# Nanobody substitutions against a dehydrogenase NAD-binding domain

A surface that mixes acidic side chains, exposed backbone and small hydrophobic patches poses a chemical problem: a binder must cover the nonpolar groups without leaving the polar ones buried and unpaired. Here that surface is formed by helices and loops of the 3-hydroxyacyl-CoA dehydrogenase NAD-binding domain-containing protein from Bacillales, and the binder is a nanobody (VHH). All structures and binding effects come from computation rather than experiment.

Target sequence: MKILVIGTGYVGTTTALVFAEMGYKVTGLDADRNNIDLLGEGTLYFYEPGLESILVKHLQEGNIKFTTDSESAIKEADIIFICTETPSGLDGSADLQNMKEVSCIRIIV

Starting nanobody: DVQLVESGGGLVQPGGSLRLSCAASESIISRYVMAWYRQGPGEQRELVAVILRDDDTTYADSVKGRFTISRDNAKNMVYLLMSNLRPEDTAVYYCNRFRSEPWGQGTQVTVSS

A model of the two together, with the target as the first chain:
């Protein structure tokens, strides 16, 4: 079973890695080439203890890959999760630690 | 362009030790997951050791317990300490960011009696 996660922000990347830990083949898709390149090289652009080692493991095992090519990724997917950050209305709060509300919407292909 | 230059290879007897060094032309060692690879005669390049930005390390089973990857962010250096060397460790050793290209010249390690 091939899972596509669209959006490789904090939640999207974390969600993708959880699926890889569960034994699925996962593709992370994002338009941000710099973040996709970093993720493909095993480097998180955000800090989360222990998560980088999980990323490196699944890259080595071929359980996860990252791409900016939406057409190919969508074609291969059995299940798609759209993980976007939505403002929670927490105006004026500290940026990354307090403000983010993220949802993942499953789309069966 | 960022360049990585490997050094410290040589001829050593079985059971011997070497320390390989990897110097970067820019301050990239602290920013990326770094790795050592090796390629033996007629073989494909294989991953040997990985060091994460928080200094966690992983090793190929064939070298676990004998090799130690480390880094010095102040000197912009990555190291591979190789102990109890065996003839099968004979290879050209490469340093790079994990899963990245291009490759440098490498440094030759030859283990022979």
């Amino acid at each position: 079973m091939k899972i596509l996660v669209i959006g490789t922000g904090y939640v999207g990347t974390t969600t993708a890695l959880v699926f890889a830990e569960m034994g699925y083949k996962v593709t992370g898709l994002d338009a941000d080439r710099n973040n996709i390149d970093l993720l493909g090289e095993g480097t998180l652009y955000f800090y989360e203890p222990g998560l980088e080692s999980i990323l490196v493991k699944h890259l080595q095992e071929g359980n996860i890959k990252f791409t900016t090519d939406s057409e190919s990724a969508i074609k291969e997917a059995d299940i798609i999760f759209i993980c976007t950050e939505t403002p929670s209305g927490l105006d004026g709060s500290a940026d990354l630690q307090n403000m983010k509300e993220v949802s993942c919407i499953r789309i069966i292909v | 362009d960022v360049q990585l230059v490997e050094s410290g290879g040589g001829l050593v007897q079985p059971g011997g030790s070497l320390r390989l060094s990897c110097a970067a032309s820019e301050s990239i060692i602290s920013r990326y997951v770094m790795a050592w690879y090796r390629q033996g005669p007629g073989e494909q390049r294989e991953l040997v050791a990985v060091i994460l930005r928080d200094d966690d390390t992983t090793y190929a089973d064939s070298v676990k317990g004998r090799f130690t990857i480390s880094r010095d962010n102040a000197k912009n250096m990555v190291y591979l300490l190789m102990s109890n060397l065996r003839p099968e460790d004979t290879a050209v050793y490469y340093c790079n960011r994990f899963r990245s290209e291009p490759w440098g010249q490498g440094t030759q390690v030859t283990v022979s009696s």

Numbering is sequential along each chain and follows no antibody scheme. In the starting CDR1, Y32 rests on target L38, while V33 makes a backbone hydrogen bond to target T43 and touches target E52 and V56. In CDR2, L52 covers target S53 and V56, and R53 engages target T43, L44 and E52. In CDR3, R97 and S100 meet target E41, F98 lies across target V56, L59 and Q60, and R99 reaches target G40 and L59. Framework L47 touches target Q60.

## Trial 1: Y32→V + R99→K

Y32→V + R99→K ranks lower than the starting design, which remains the running best. Beforehand, binder Y32 touches target L38, and binder R99 hydrogen-bonds to the backbone of target G40 and L59. The variant has no reliable pose. Valine's shorter reach or the loss of arginine's branched hydrogen-bonding group could be responsible.

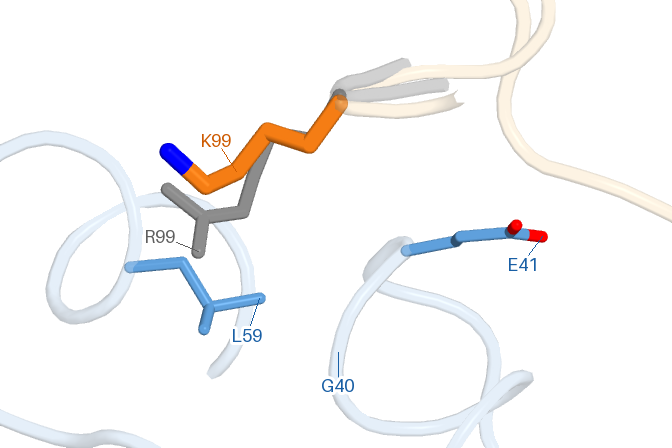
Binder R99→K, with the old side chain in gray, the new one in orange, and target G40, E41 and L59 in blue. Only one of the repeated predictions is pictured each time, with dashes for its possible hydrogen bonds; the text follows the consensus of the predictions, so the two can differ.

## Trial 2: R99→T + S100→H

R99→T + S100→H is predicted to weaken binding greatly. The original binder residues hydrogen-bond to the target backbone and to target E41, respectively, and their replacements cannot be placed with confidence. Threonine may be too short, or histidine too bulky for serine's space.

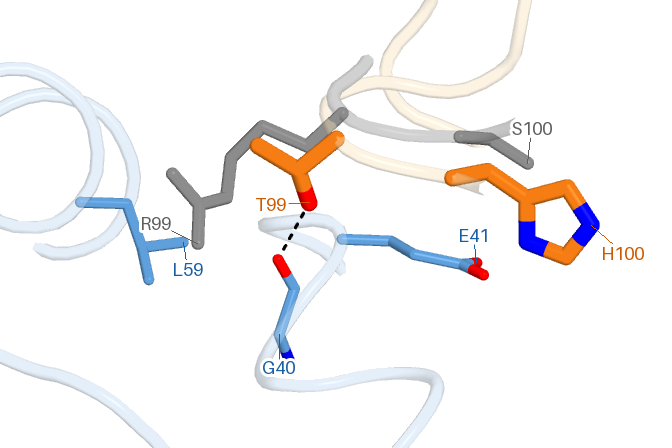
Binder R99→T + S100→H beside target G40, E41 and L59.

## Trial 3: R53→K + S100→A

With R53→K + S100→A, predicted binding is stronger, and both substitutions enter the running best. Binder K53 keeps arginine's hydrogen bond to the backbone of target L44, along with the salt bridge and backbone hydrogen bond to target E52. Its packing shifts from target T43 to E52. Binder A100 still rests against target E41 but loses serine's hydrogen bond. That hydroxyl appears dispensable and lysine preserves the charge pairing, though neither substitution can be credited alone.

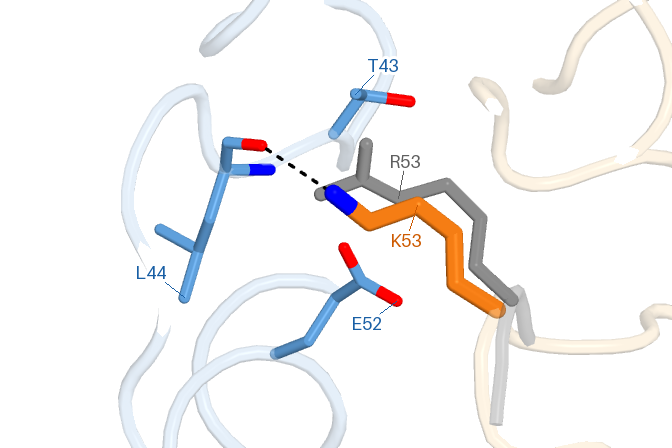
Binder R53→K with target T43, L44 and E52.

## Trial 4: L52→I + R99→I

L52→I + R99→I ranks far lower. In the running best, binder L52 covers target S53 and V56, while binder R99 bonds to the backbone of target G40 and leans on target L59. The variant's placement is uncertain. An isoleucine side chain cannot donate that hydrogen bond, which is one plausible cost.

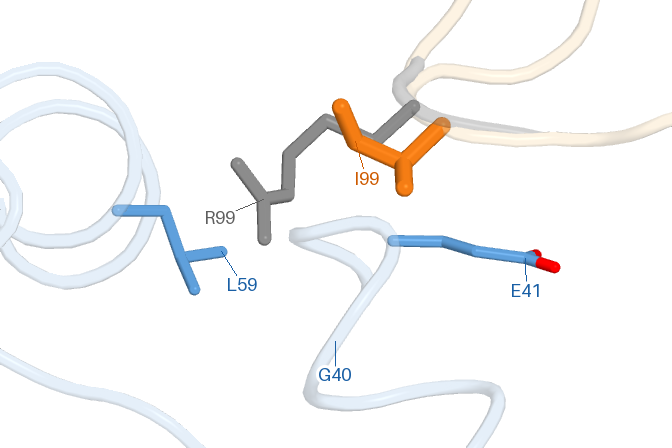
Binder R99→I laid onto the earlier pose, near target G40, E41 and L59.

## Trial 5: T58→V

T58→V is predicted to be strongly deleterious. Binder T58, in CDR2, has no persistent contact with the target, yet exchanging its hydroxyl for a methyl leaves no dependable pose. The contacts do not explain this result.

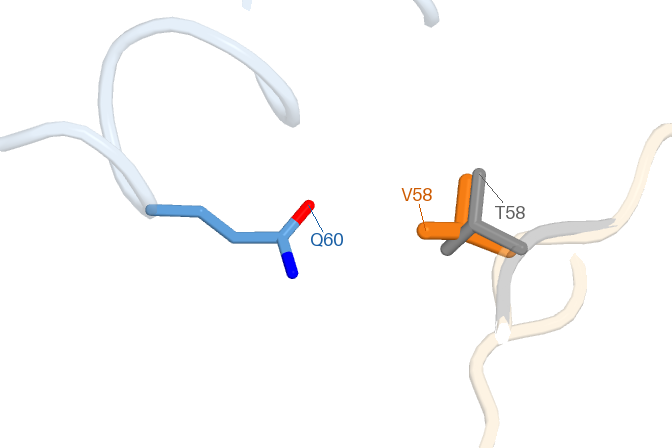
Binder T58→V overlaid on the earlier pose, with target Q60.

## Trial 6: K53→Y + F98→I

K53→Y + F98→I is predicted to impair binding severely. Before the change, binder K53 pairs with target E52, and binder F98 spans target E41, G42, V56, L59 and Q60. No clear binding arrangement emerges afterward. Tyrosine removes the positive charge and isoleucine the broad aromatic face, so either loss could matter.

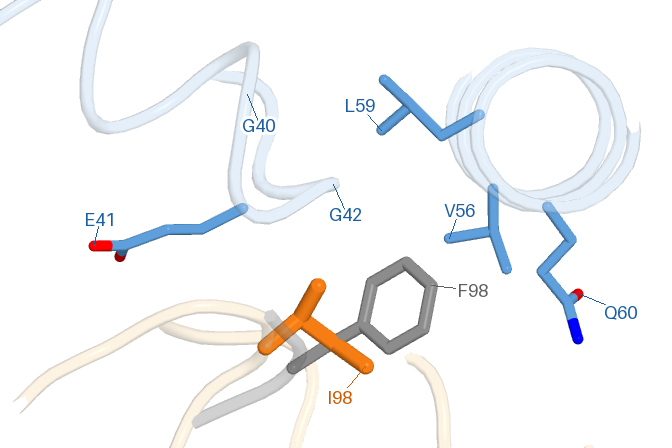
Binder F98→I set on the earlier pose, among target E41, G42, V56, L59 and Q60.

## Trial 7: L52→N + R99→I

Predicted binding is much weaker with L52→N + R99→I. The new contacts cannot be read reliably. Asparagine puts a polar amide where binder L52 meets target S53 and the nonpolar V56, while isoleucine again removes the side-chain donor to target G40. Both may contribute.

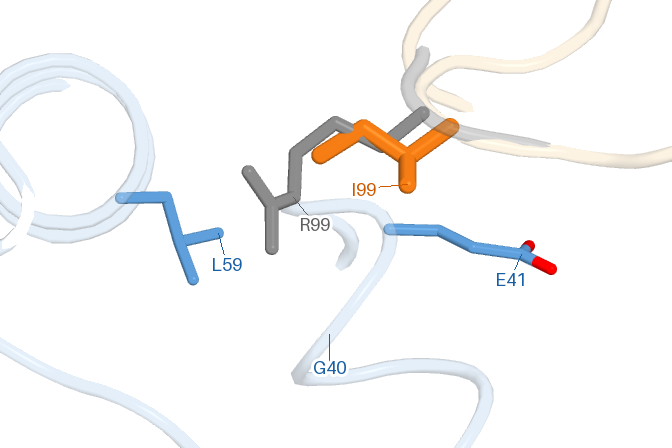
Binder R99→I superimposed on the earlier pose, beside target G40, E41 and L59.

## Trial 8: Y32→N + V33→Y

Y32→N + V33→Y ranks far lower than the running best. Binder Y32 normally touches target L38, and binder V33 fits against target G42, E52 and V56 while its backbone bonds to target T43. The variant has no trustworthy pose. A large ring at position 33 may crowd this close approach, although the loss of the neighboring ring is not separated from it.

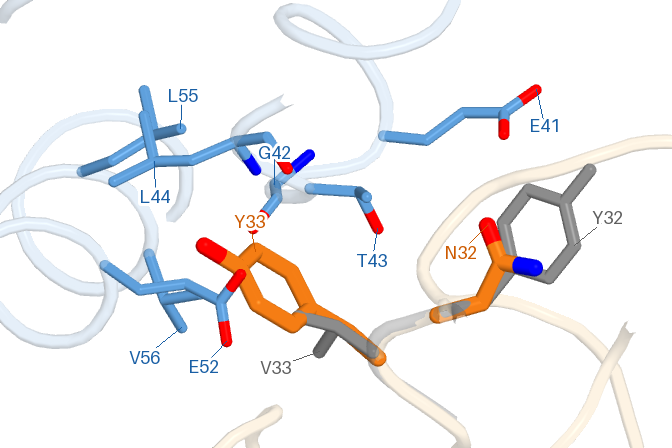
Binder Y32→N + V33→Y laid onto the earlier pose, near target G42, T43, E52 and V56.

## Trial 9: Y32→H + R99→N

Y32→H + R99→N is predicted to improve binding, and both substitutions are carried forward. Binder H32 only grazes target L38, E41 and T43, where tyrosine sat against L38. Binder N99 keeps the hydrogen bond to the backbone of target G40 and gives up contact with target L59. A neutral amide suits a backbone partner, so positive charge seems unnecessary here. The contacts do not show why the pair is favored, or which member is responsible.

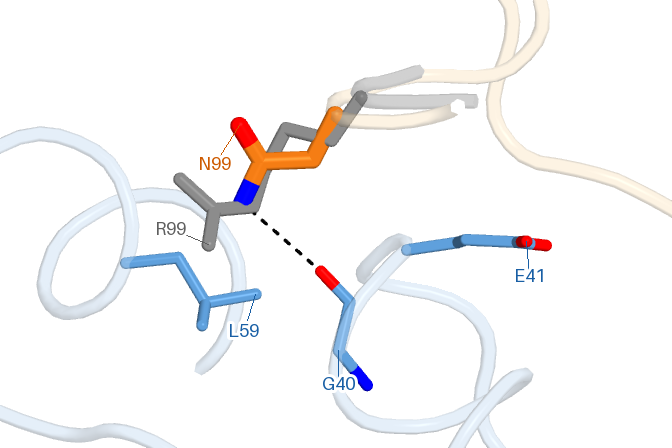
Binder R99→N with target G40, E41 and L59.

## Trial 10: F98→P + N99→R

F98→P + N99→R is predicted to weaken binding sharply. Binder F98 covers target E41, V56, L59 and Q60 in the running best, and binder N99 bonds to target G40. The variant cannot be positioned reliably. Since earlier designs accommodate R99, proline is the likelier cause, removing the ring and constraining the CDR3 backbone.

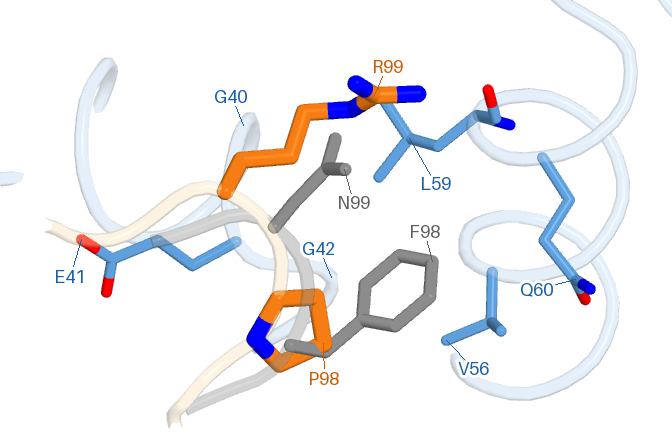
Binder F98→P + N99→R overlaid on the earlier pose, with target G40, E41, V56, L59 and Q60.

## Trial 11: D56→P + R97→I

D56→P + R97→I is predicted to be highly deleterious. Binder D56 only brushes target S53, whereas binder R97 forms a salt bridge with target E41. The resulting pose is uncertain. Losing the charge pair is a plausible reason, but proline may also distort CDR2.

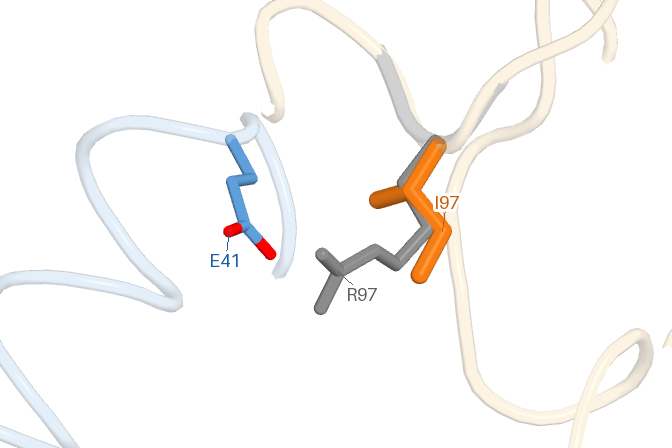
Binder R97→I set on the earlier pose, beside target E41.

## Trial 12: L52→I

L52→I is predicted to be roughly neutral, so the running best keeps leucine. Binder I52 retains contact with target S53 and trades target V56 for E52, apparently an even exchange. This suggests that R99→I is the main liability in trial 4, although the background differs.

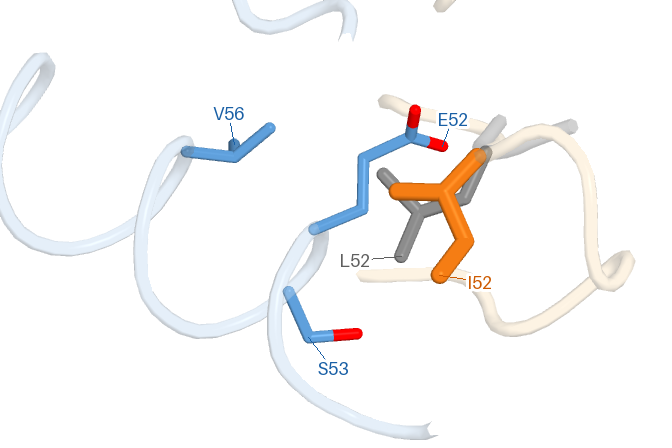
Binder L52→I with target E52, S53 and V56.

## Trial 13: V33→T + L52→K

With V33→T + L52→K, predicted binding is far weaker. Both original binder residues touch target V56, with V33 also against target G42 and E52, and L52 against target S53. No convincing pose results. Placing a hydroxyl and a charge beside a nonpolar patch may cost more in lost hydration than it returns.

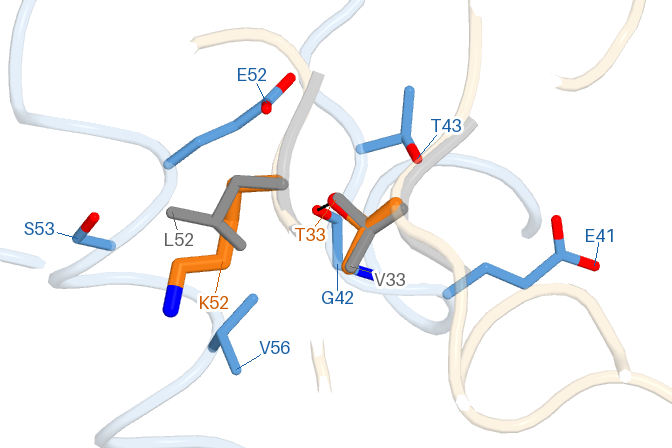
Binder V33→T + L52→K near target G42, T43, E52, S53 and V56.

## Trial 14: V50→F + L52→I

V50→F + L52→I ranks lower. Binder F50 presses on target V56, which valine scarcely reaches, while binder I52 touches target E52 in place of S53 and V56. Because L52→I alone is neutral in this background, adding phenylalanine appears to carry the penalty, perhaps by displacing its neighbors.

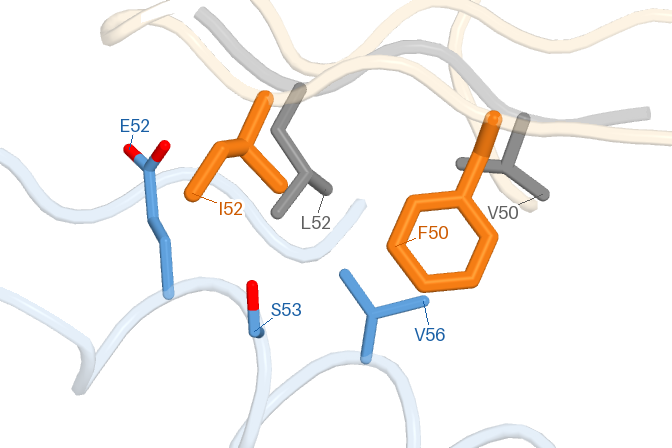
Binder V50→F + L52→I beside target E52, S53 and V56.

## Trial 15: F98→L

F98→L is predicted to impair binding. Binder L98 keeps contact with target E41 and V56 but loses target L59 and Q60. Hydrophobicity alone seems insufficient here: the ring probably matters because it reaches farther along the target helix.

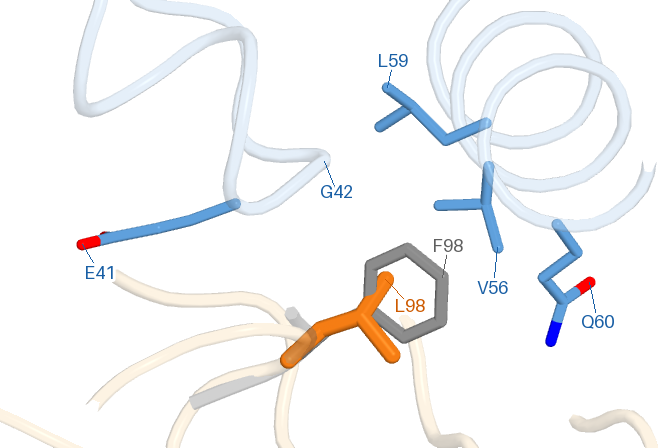
Binder F98→L among target E41, G42, V56, L59 and Q60.

## Trial 16: V33→K

V33→K is predicted to weaken binding greatly. Binder V33 nestles against target G42, E52 and V56, and the lysine variant has no well-defined placement. Despite the nearby glutamate, a long charged chain probably fits poorly and may disturb the backbone hydrogen bond to target T43.

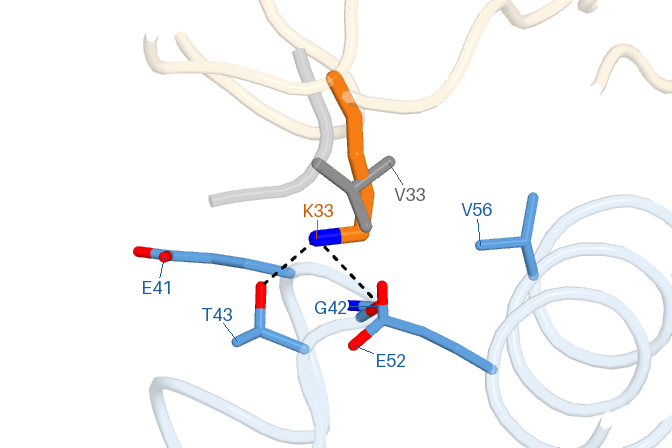
Binder V33→K with target E41, G42, T43, E52 and V56.

## Trial 17: L52→V

L52→V is predicted to strengthen binding and joins the running best. Binder V52 touches target E52 instead of S53 and V56. Nearby, binder V50 settles against target V56 as binder V33 loses that contact, and binder D56 gains a hydrogen bond to target S53. The smaller side chain may let CDR2 sit closer. Isoleucine is also β-branched but is neutral, which points to size as the difference.

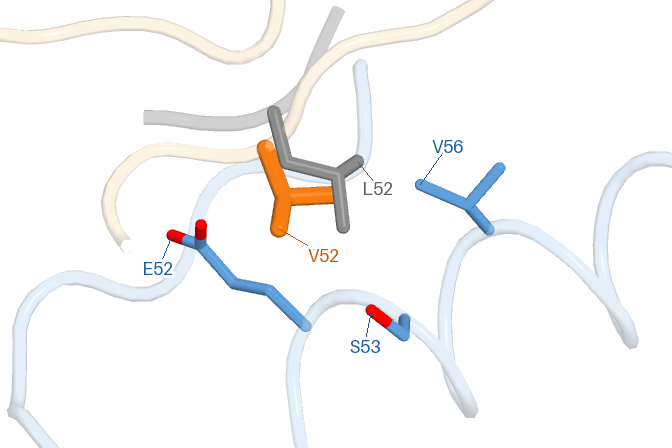
Binder L52→V beside target E52, S53 and V56.

## Trial 18: R97→Y + N99→S

R97→Y + N99→S ranks far lower. Binder R97 supplies the salt bridge to target E41, and binder N99 the hydrogen bond to the backbone of target G40. The variant's contacts are unresolved. Tyrosine cannot replace the charge, and serine may fall short of the backbone.

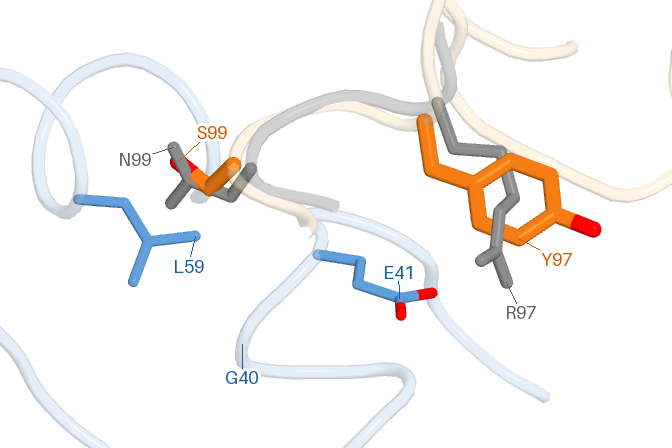
Binder R97→Y + N99→S with target G40, E41 and L59.

## The final design: Y32→H + L52→V + R53→K + R99→N + S100→A

The overall best is the design from trial 17, which also carries the substitutions of trials 3 and 9. It ranks far higher than the start, and its interface is predicted with confidence.

Final sequence: DVQLVESGGGLVQPGGSLRLSCAASESIISRHVMAWYRQGPGEQRELVAVIVKDDDTTYADSVKGRFTISRDNAKNMVYLLMSNLRPEDTAVYYCNRFNAEPWGQGTQVTVSS

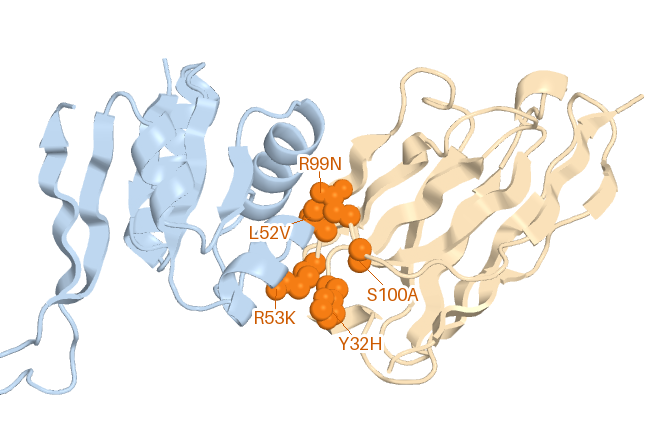
The whole final complex, with the target in pale blue, the binder in pale orange and the side chains that differ from the start as orange spheres.

## What this target wants from a binder

The predictions favor a positive partner for each of the site's glutamates: binder R97 for target E41, and binder K53 for target E52, with the lysine also bonding to the backbone of target L44. Every variant lacking one of these charges ranks far lower, though each carries a second substitution.

On the helix bearing target V56 and L59, they favor a broad aromatic ring at binder position 98 and compact nonpolar side chains at binder positions 33, 50 and 52, all valines in the final design. Binder D56 adds a hydrogen bond to target S53, and framework L47 covers target Q60. Binder position 99 suits a donor that can meet the backbone of target G40, as asparagine and arginine do. Binder H32 and A100 are accommodated, but their individual contributions are unknown.

The predictions argue against lysine at binder position 33, phenylalanine at 50, leucine at 98 and valine at 58, even though T58 has no steady contact with the target. Paired substitutions also suggest avoiding bulk or polarity at binder position 33, polar residues at 52, β-branched residues at 99, and proline at 56 or 98.